# Mutating a minibinder against a Nudix hydrolase domain-containing protein

Target sequence: MTSDAPKAVMRPVPAVGTACFRGDDVLLIRRGSKPLAGDWSIPGGKLEFGESLADGALRELQEETGVTARIVGLVDVVDAIFTSRRSDETARHYVLFDYAAVWEAGEPLAGDDAAHAEWISPDRLETLGLWDETRRIIEAARALVGNSSIIA

Starting binder sequence: SDKYLSVFERVAAKKDFDFDDENSPEIVNLMLESMISKRNPGLSDEEIDRKIEEFFDEKEARVSSMLSPEELAAFRAMRARGRALREAAAAQ

The 92-residue binder laid its first helix across the target's strands, among target V78, A80, Y94 and L96. Its second helix met target F82 and the basic loop carrying R85 and R86, while its third and fourth flanked the target loop around P35 and L36.

All structures and changes in binding described here came from computation, not experiment. Each mutant was compared with the parent, the best design up to that point. Residues belong to the binder unless marked as the target's.

## Mutant 1

Changing R to N at position 10, K to H at 14, D to N at 16 and L to H at 30 ranked worse than the parent. Salt bridges from R10 to target D98 and from K14 to target E60, E64 and D112 disappeared, and H30 lacked leucine's packing against target F82. The pose also shifted, so no single loss could be blamed.

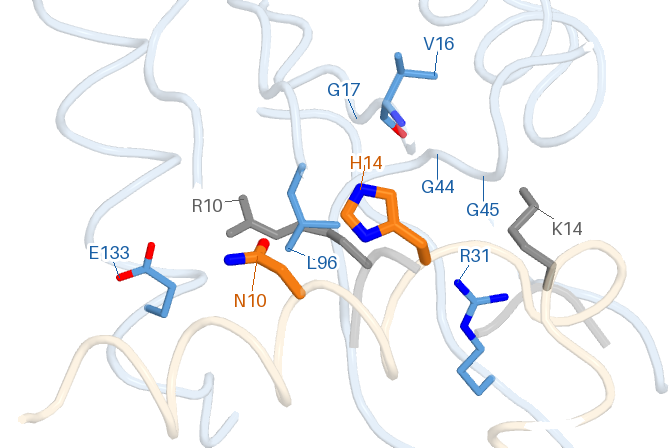
K to H at 14 and R to N at 10, old side chains gray and new orange, with target residues including V16, G44 and L96 in blue. Throughout, dashed lines are the polar contacts of just the one model drawn; the text counts only contacts that most of the models share.

## Mutant 2

With D to E at position 2, K to R at 14, L to M at 43 and D to E at 49, binding was predicted to weaken. In a shifted pose, R14 paired with target D98 instead of lysine's acidic partners. Positions 43 and 49 let go of target R85 and R86, which may have contributed.

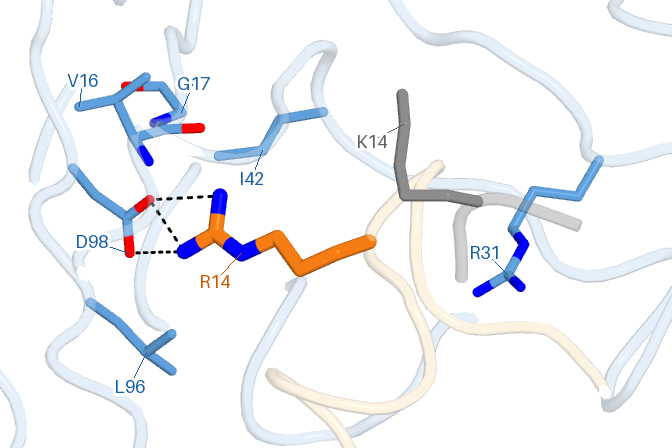
K to R at 14, with target V16, R31 and D98.

## Mutant 3

D to W at position 21, I to Q at 48 and L to Q at 67 together scored below the parent. W21 reached target P35, but the polar Q67 only grazed target A37, where leucine had packed. E33 also lost its salt bridge to target R86. These losses plausibly outweighed the new contact.

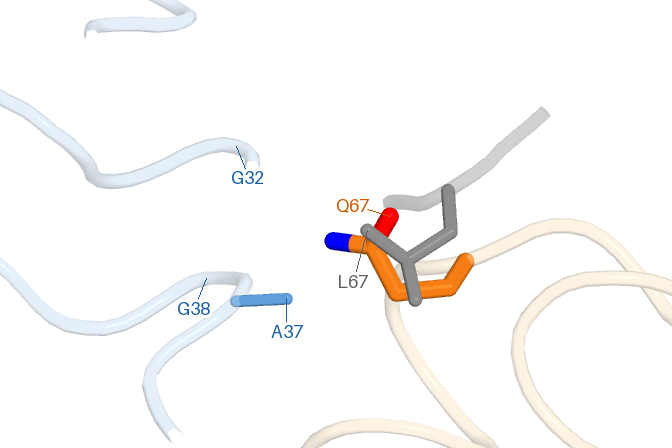
L to Q at 67, with target G32, A37 and G38.

## Mutant 4

K to R at position 59 left the ranking about unchanged. Arginine kept the packing against target L36 and the salt bridge to target D39, suggesting that either long, positive side chain could serve.

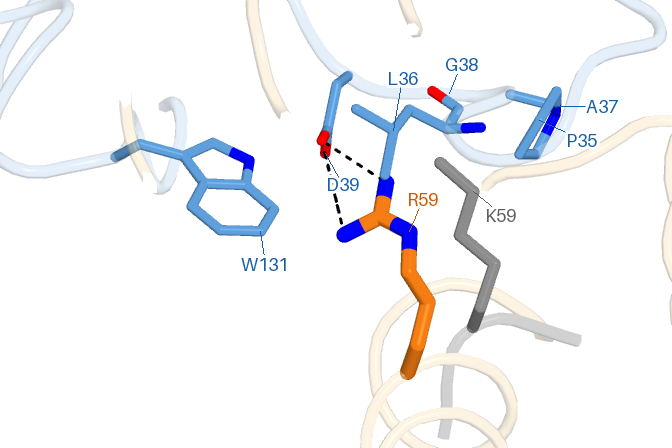
K to R at 59, with target L36, A37 and D39.

## Mutant 5

The mutant carrying K to V at position 3, K to N at 14 and P to Q at 41 ranked worse. V3 preserved contact with target V78, but the short, neutral N14 gave up the salt bridges to target E60, E64 and D112, a likely cost.

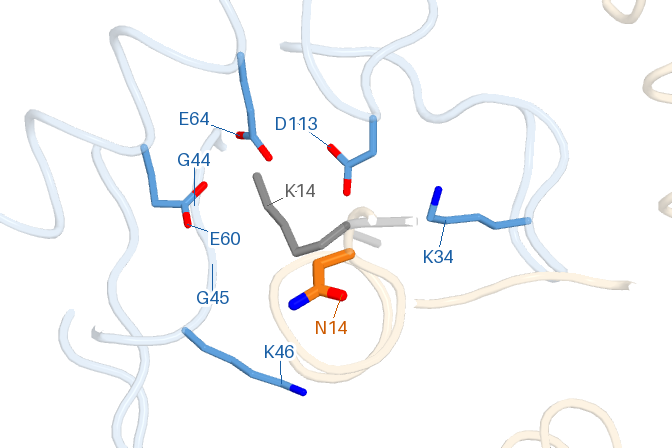
K to N at 14, with target G45, E60 and E64.

## Mutant 6

E to F at position 22, L to M at 43 and F to I at 75 scored about level with the parent. Target P35 lost the ring of F75 and gained that of F22, perhaps an even trade. M43 retained the backbone hydrogen bond to target R85.

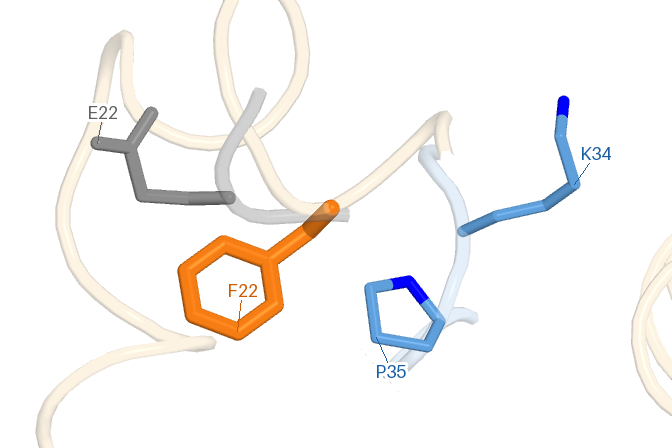
E to F at 22, with target K34 and P35.

## Mutant 7

Combining R to H at position 10, N to M at 23, D to T at 45 and M to V at 78 made little difference to predicted binding. H10 still lay against target I42 and L96, and a hydrogen bond replaced the salt bridge to target D98. T45 lost aspartate's pairing with target R85 and R86, which was apparently dispensable or compensated.

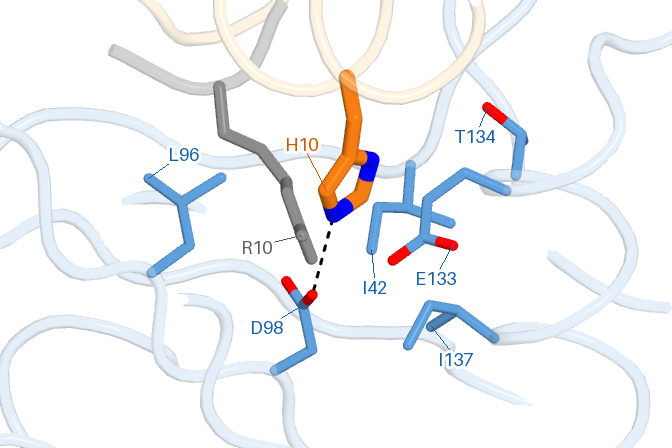
R to H at 10, with target I42, L96 and D98.

## Mutant 8

V to M at position 63 ranked about the same. Both side chains rested on target G38, and the longer one found no new partner. The starting design remained the parent.

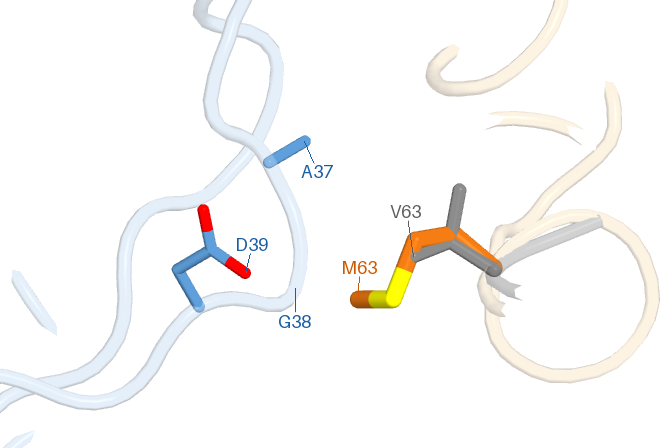
V to M at 63, with target A37, G38 and D39.

## Mutant 9

With A to M at position 12, the binder was predicted to bind more tightly. Alanine had merely brushed target K34, whereas methionine reached target P35 and L36. Covering these nonpolar side chains probably explained the gain, though contacts elsewhere also changed. This mutant became the parent.

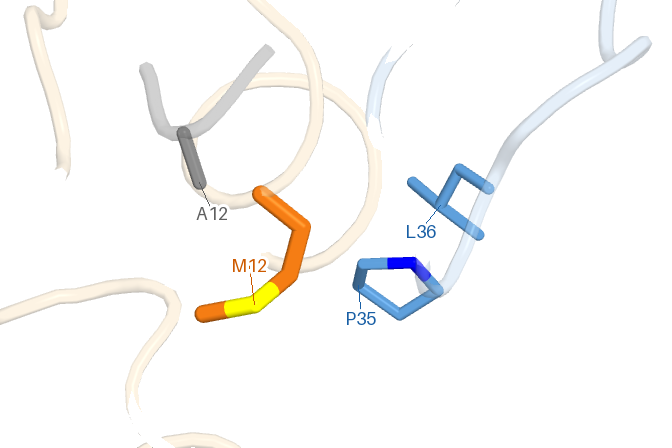
A to M at 12, with target P35 and L36.

## Mutant 10

S to D at position 6, F to M at 8 and V to D at 11 ranked worse. The pose moved, and position 8 left target L36 for target F82. D6 placed an acid beside target E133, while D11 put a charge where valine had met target Y94. Either could have been unfavorable.

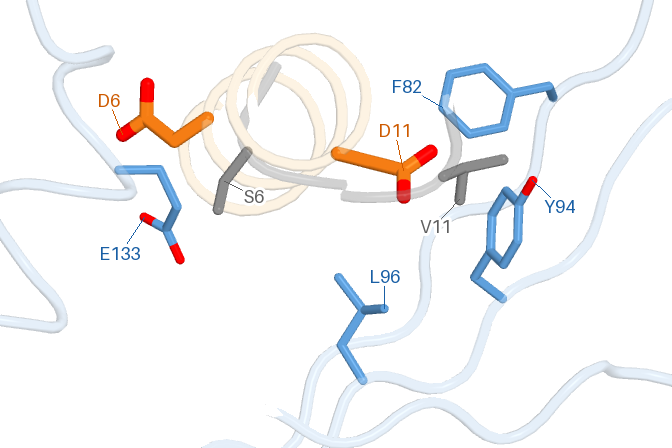
S to D at 6 and V to D at 11, with target Y94, L96 and E133.

## Mutant 11

On its own, E to D at position 33 scored below the parent. Glutamate had hardly reached target R85, whereas aspartate formed a salt bridge with it. K3 lost its pairing with target D76, but the local contacts did not explain the decline.

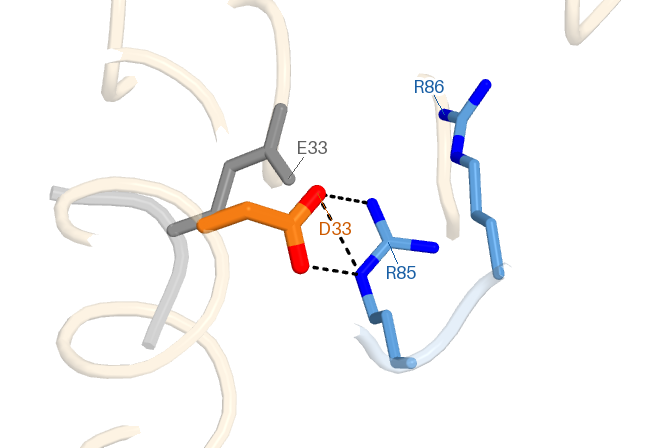
E to D at 33, with target R85 and R86.

## Mutant 12

R to M at position 10, F to A at 19 and S to R at 37 scored above the parent, and all were carried forward. M10 settled against target G44, giving up the salt bridge to target D98. Position 19 had no lasting contact before or after. Unlike the short serine, R37 hydrogen-bonded to target T83 and S84, possibly securing the start of that loop.

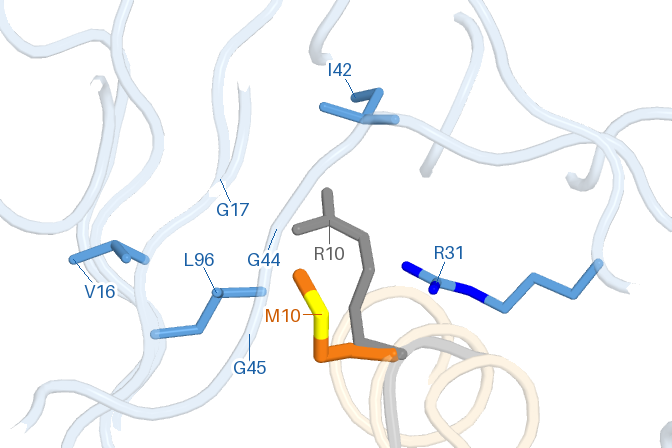
R to M at 10, with target I42, G44 and L96.

## Mutant 13

After E to Q at position 71, predicted binding was essentially unchanged, and the parent was kept. The neutral amide lost the salt bridge to target R30 and the packing against target A37, so those contacts seemed to contribute little.

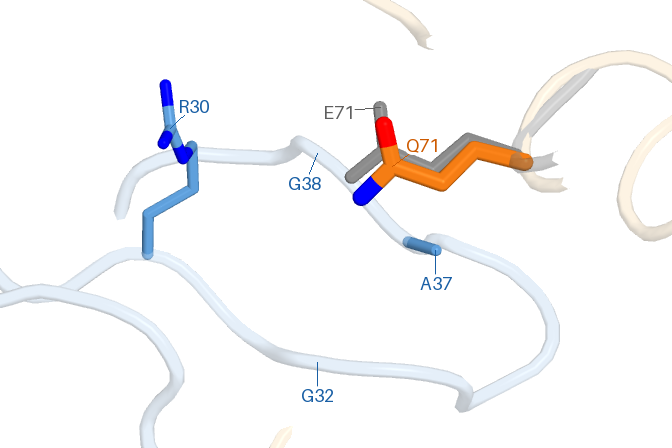
E to Q at 71, with target R30, G32 and A37.

## Mutant 14

Y to F at position 4, A to S at 13, D to T at 49 and L to P at 67 ranked far worse. Y4 had lain along target A80, I81 and F82, hydrogen-bonding to that strand's backbone. F4, lacking the hydroxyl, held no stable contact in the shifted pose. T49 and P67 also released target R85 and G38, respectively, so several anchors may have failed together.

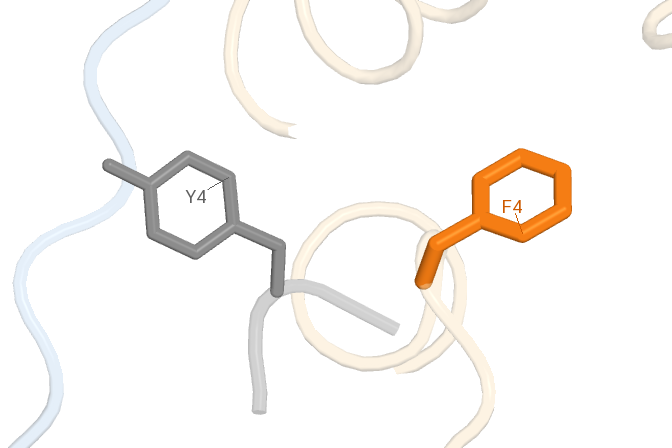
Y to F at 4, with no target residue near enough to draw.

## Mutant 15

The design with K to Y at position 3, S to R at 6 and D to E at 45 was predicted to bind far more weakly. Y3 lost the salt bridge to target D76, and E45 a backbone hydrogen bond to target R85. R6 gained a salt bridge to target D98, but placing its charge against nonpolar target I42 and L96 may have been costly.

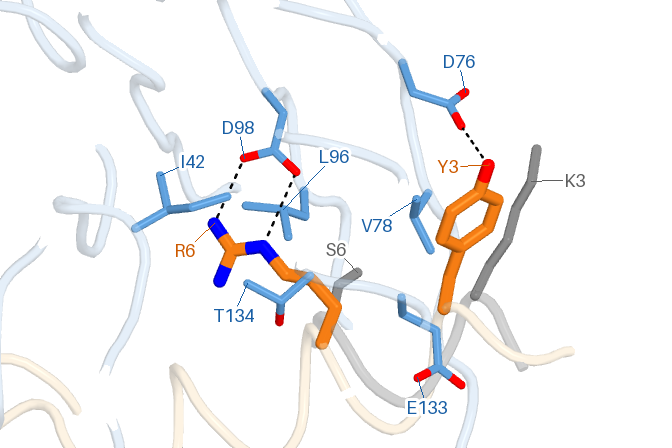
K to Y at 3 and S to R at 6, with target D76, L96 and D98.

## Mutant 16

K to R at position 14, K to E at 15 and E to D at 33 ranked better, giving a new parent. As the pose shifted, R14 left lysine's acidic partners for target D98 and packed along target A15, V16, G44 and G45. E15 paired with target K46 and R92 and hydrogen-bonded to target Y94, while D33 kept the bridge to target R85.

R14 and D33 had each appeared in a lower-ranked mutant. The charge reversal at 15 may have made the difference, or M10 may have freed target D98 for R14.

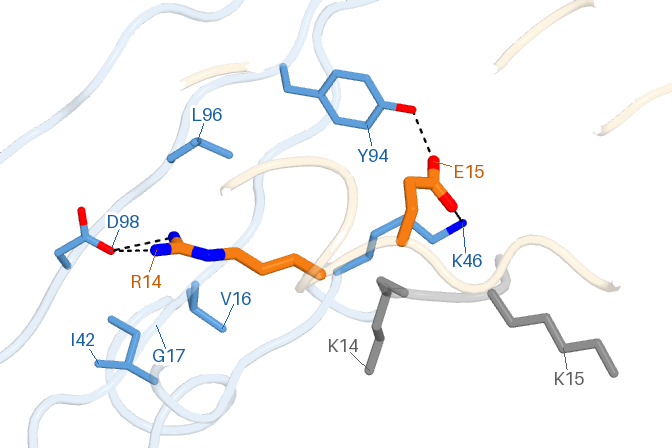
K to R at 14 and K to E at 15, with target K46, Y94 and D98.

## Mutant 17

Tighter binding or not, the effects of V to I at position 7, F to V at 8, F to I at 17 and K to H at 59 were assessed together; they scored above the parent and were kept. The larger I7 added target V78 to its contact with target A80, perhaps filling space better. V8 drew back from target L36, and position 17 remained peripheral. H59 stayed against target L36 without the salt bridge to target D39.

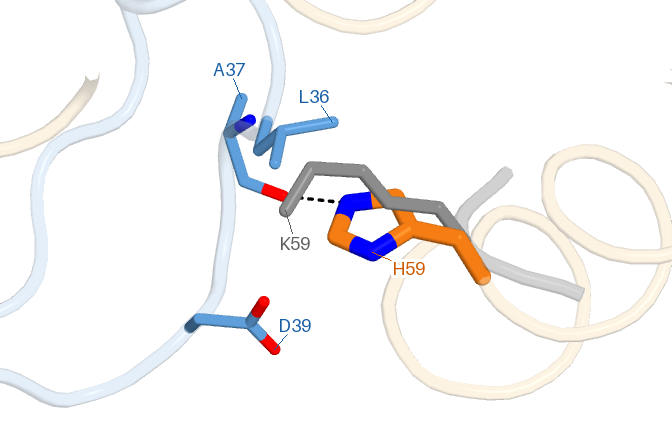
K to H at 59, with target L36, A37 and D39.

## Mutant 18

R to H at position 14 was predicted to weaken binding. Histidine still met target A15, G44 and G45, but lost target V16 and the salt bridge to target D98. This lone mutation suggested that arginine's reach and charge mattered.

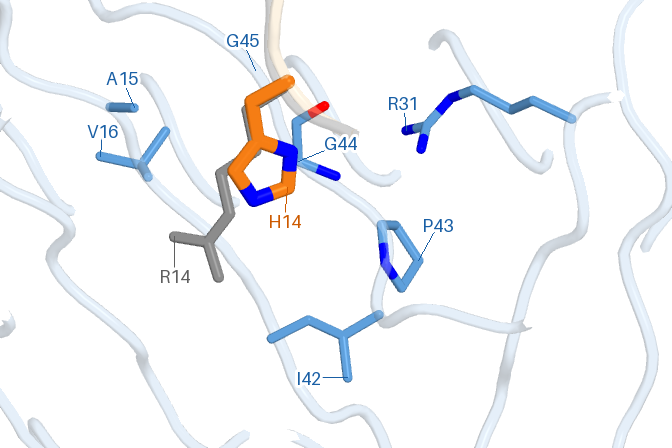
R to H at 14, with target A15, V16 and G44.

## The best design

Mutant 17 was the best overall and ranked far better than the start. It carried I7, V8, M10, M12, R14, E15, I17, A19, D33, R37 and H59.

Final sequence: SDKYLSIVEMVMAREDIDADDENSPEIVNLMLDSMIRKRNPGLSDEEIDRKIEEFFDEHEARVSSMLSPEELAAFRAMRARGRALREAAAAQ

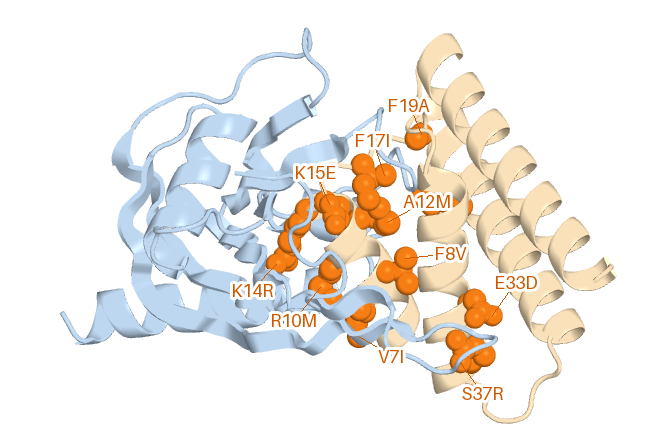
The final complex, with the target pale blue, the binder pale orange and the changed side chains as orange spheres.

## What this target wants

The predictions favored a nonpolar face on the first helix: I7 against target V78 and A80, M10 and V11 against target L96, and M12 over target P35 and L36. Only M12 was isolated as a gain. Nearby, they favored a long positive side chain at 14 reaching target D98, together with an acid at 15 facing target K46 and R92. On the second helix, the preferred design covered target F82 with nonpolar L30 and M31 and offered hydrogen bonds from R37 to target T83.

The predictions argued against histidine at 14 and, less directly because mutations came in groups, against asparagine there, charges at 6 or 11, and polar replacements for L30 or L67. Salt bridges alone were a poor guide: gaining one at 33 accompanied weaker predicted binding, while losing one at 71 made little difference.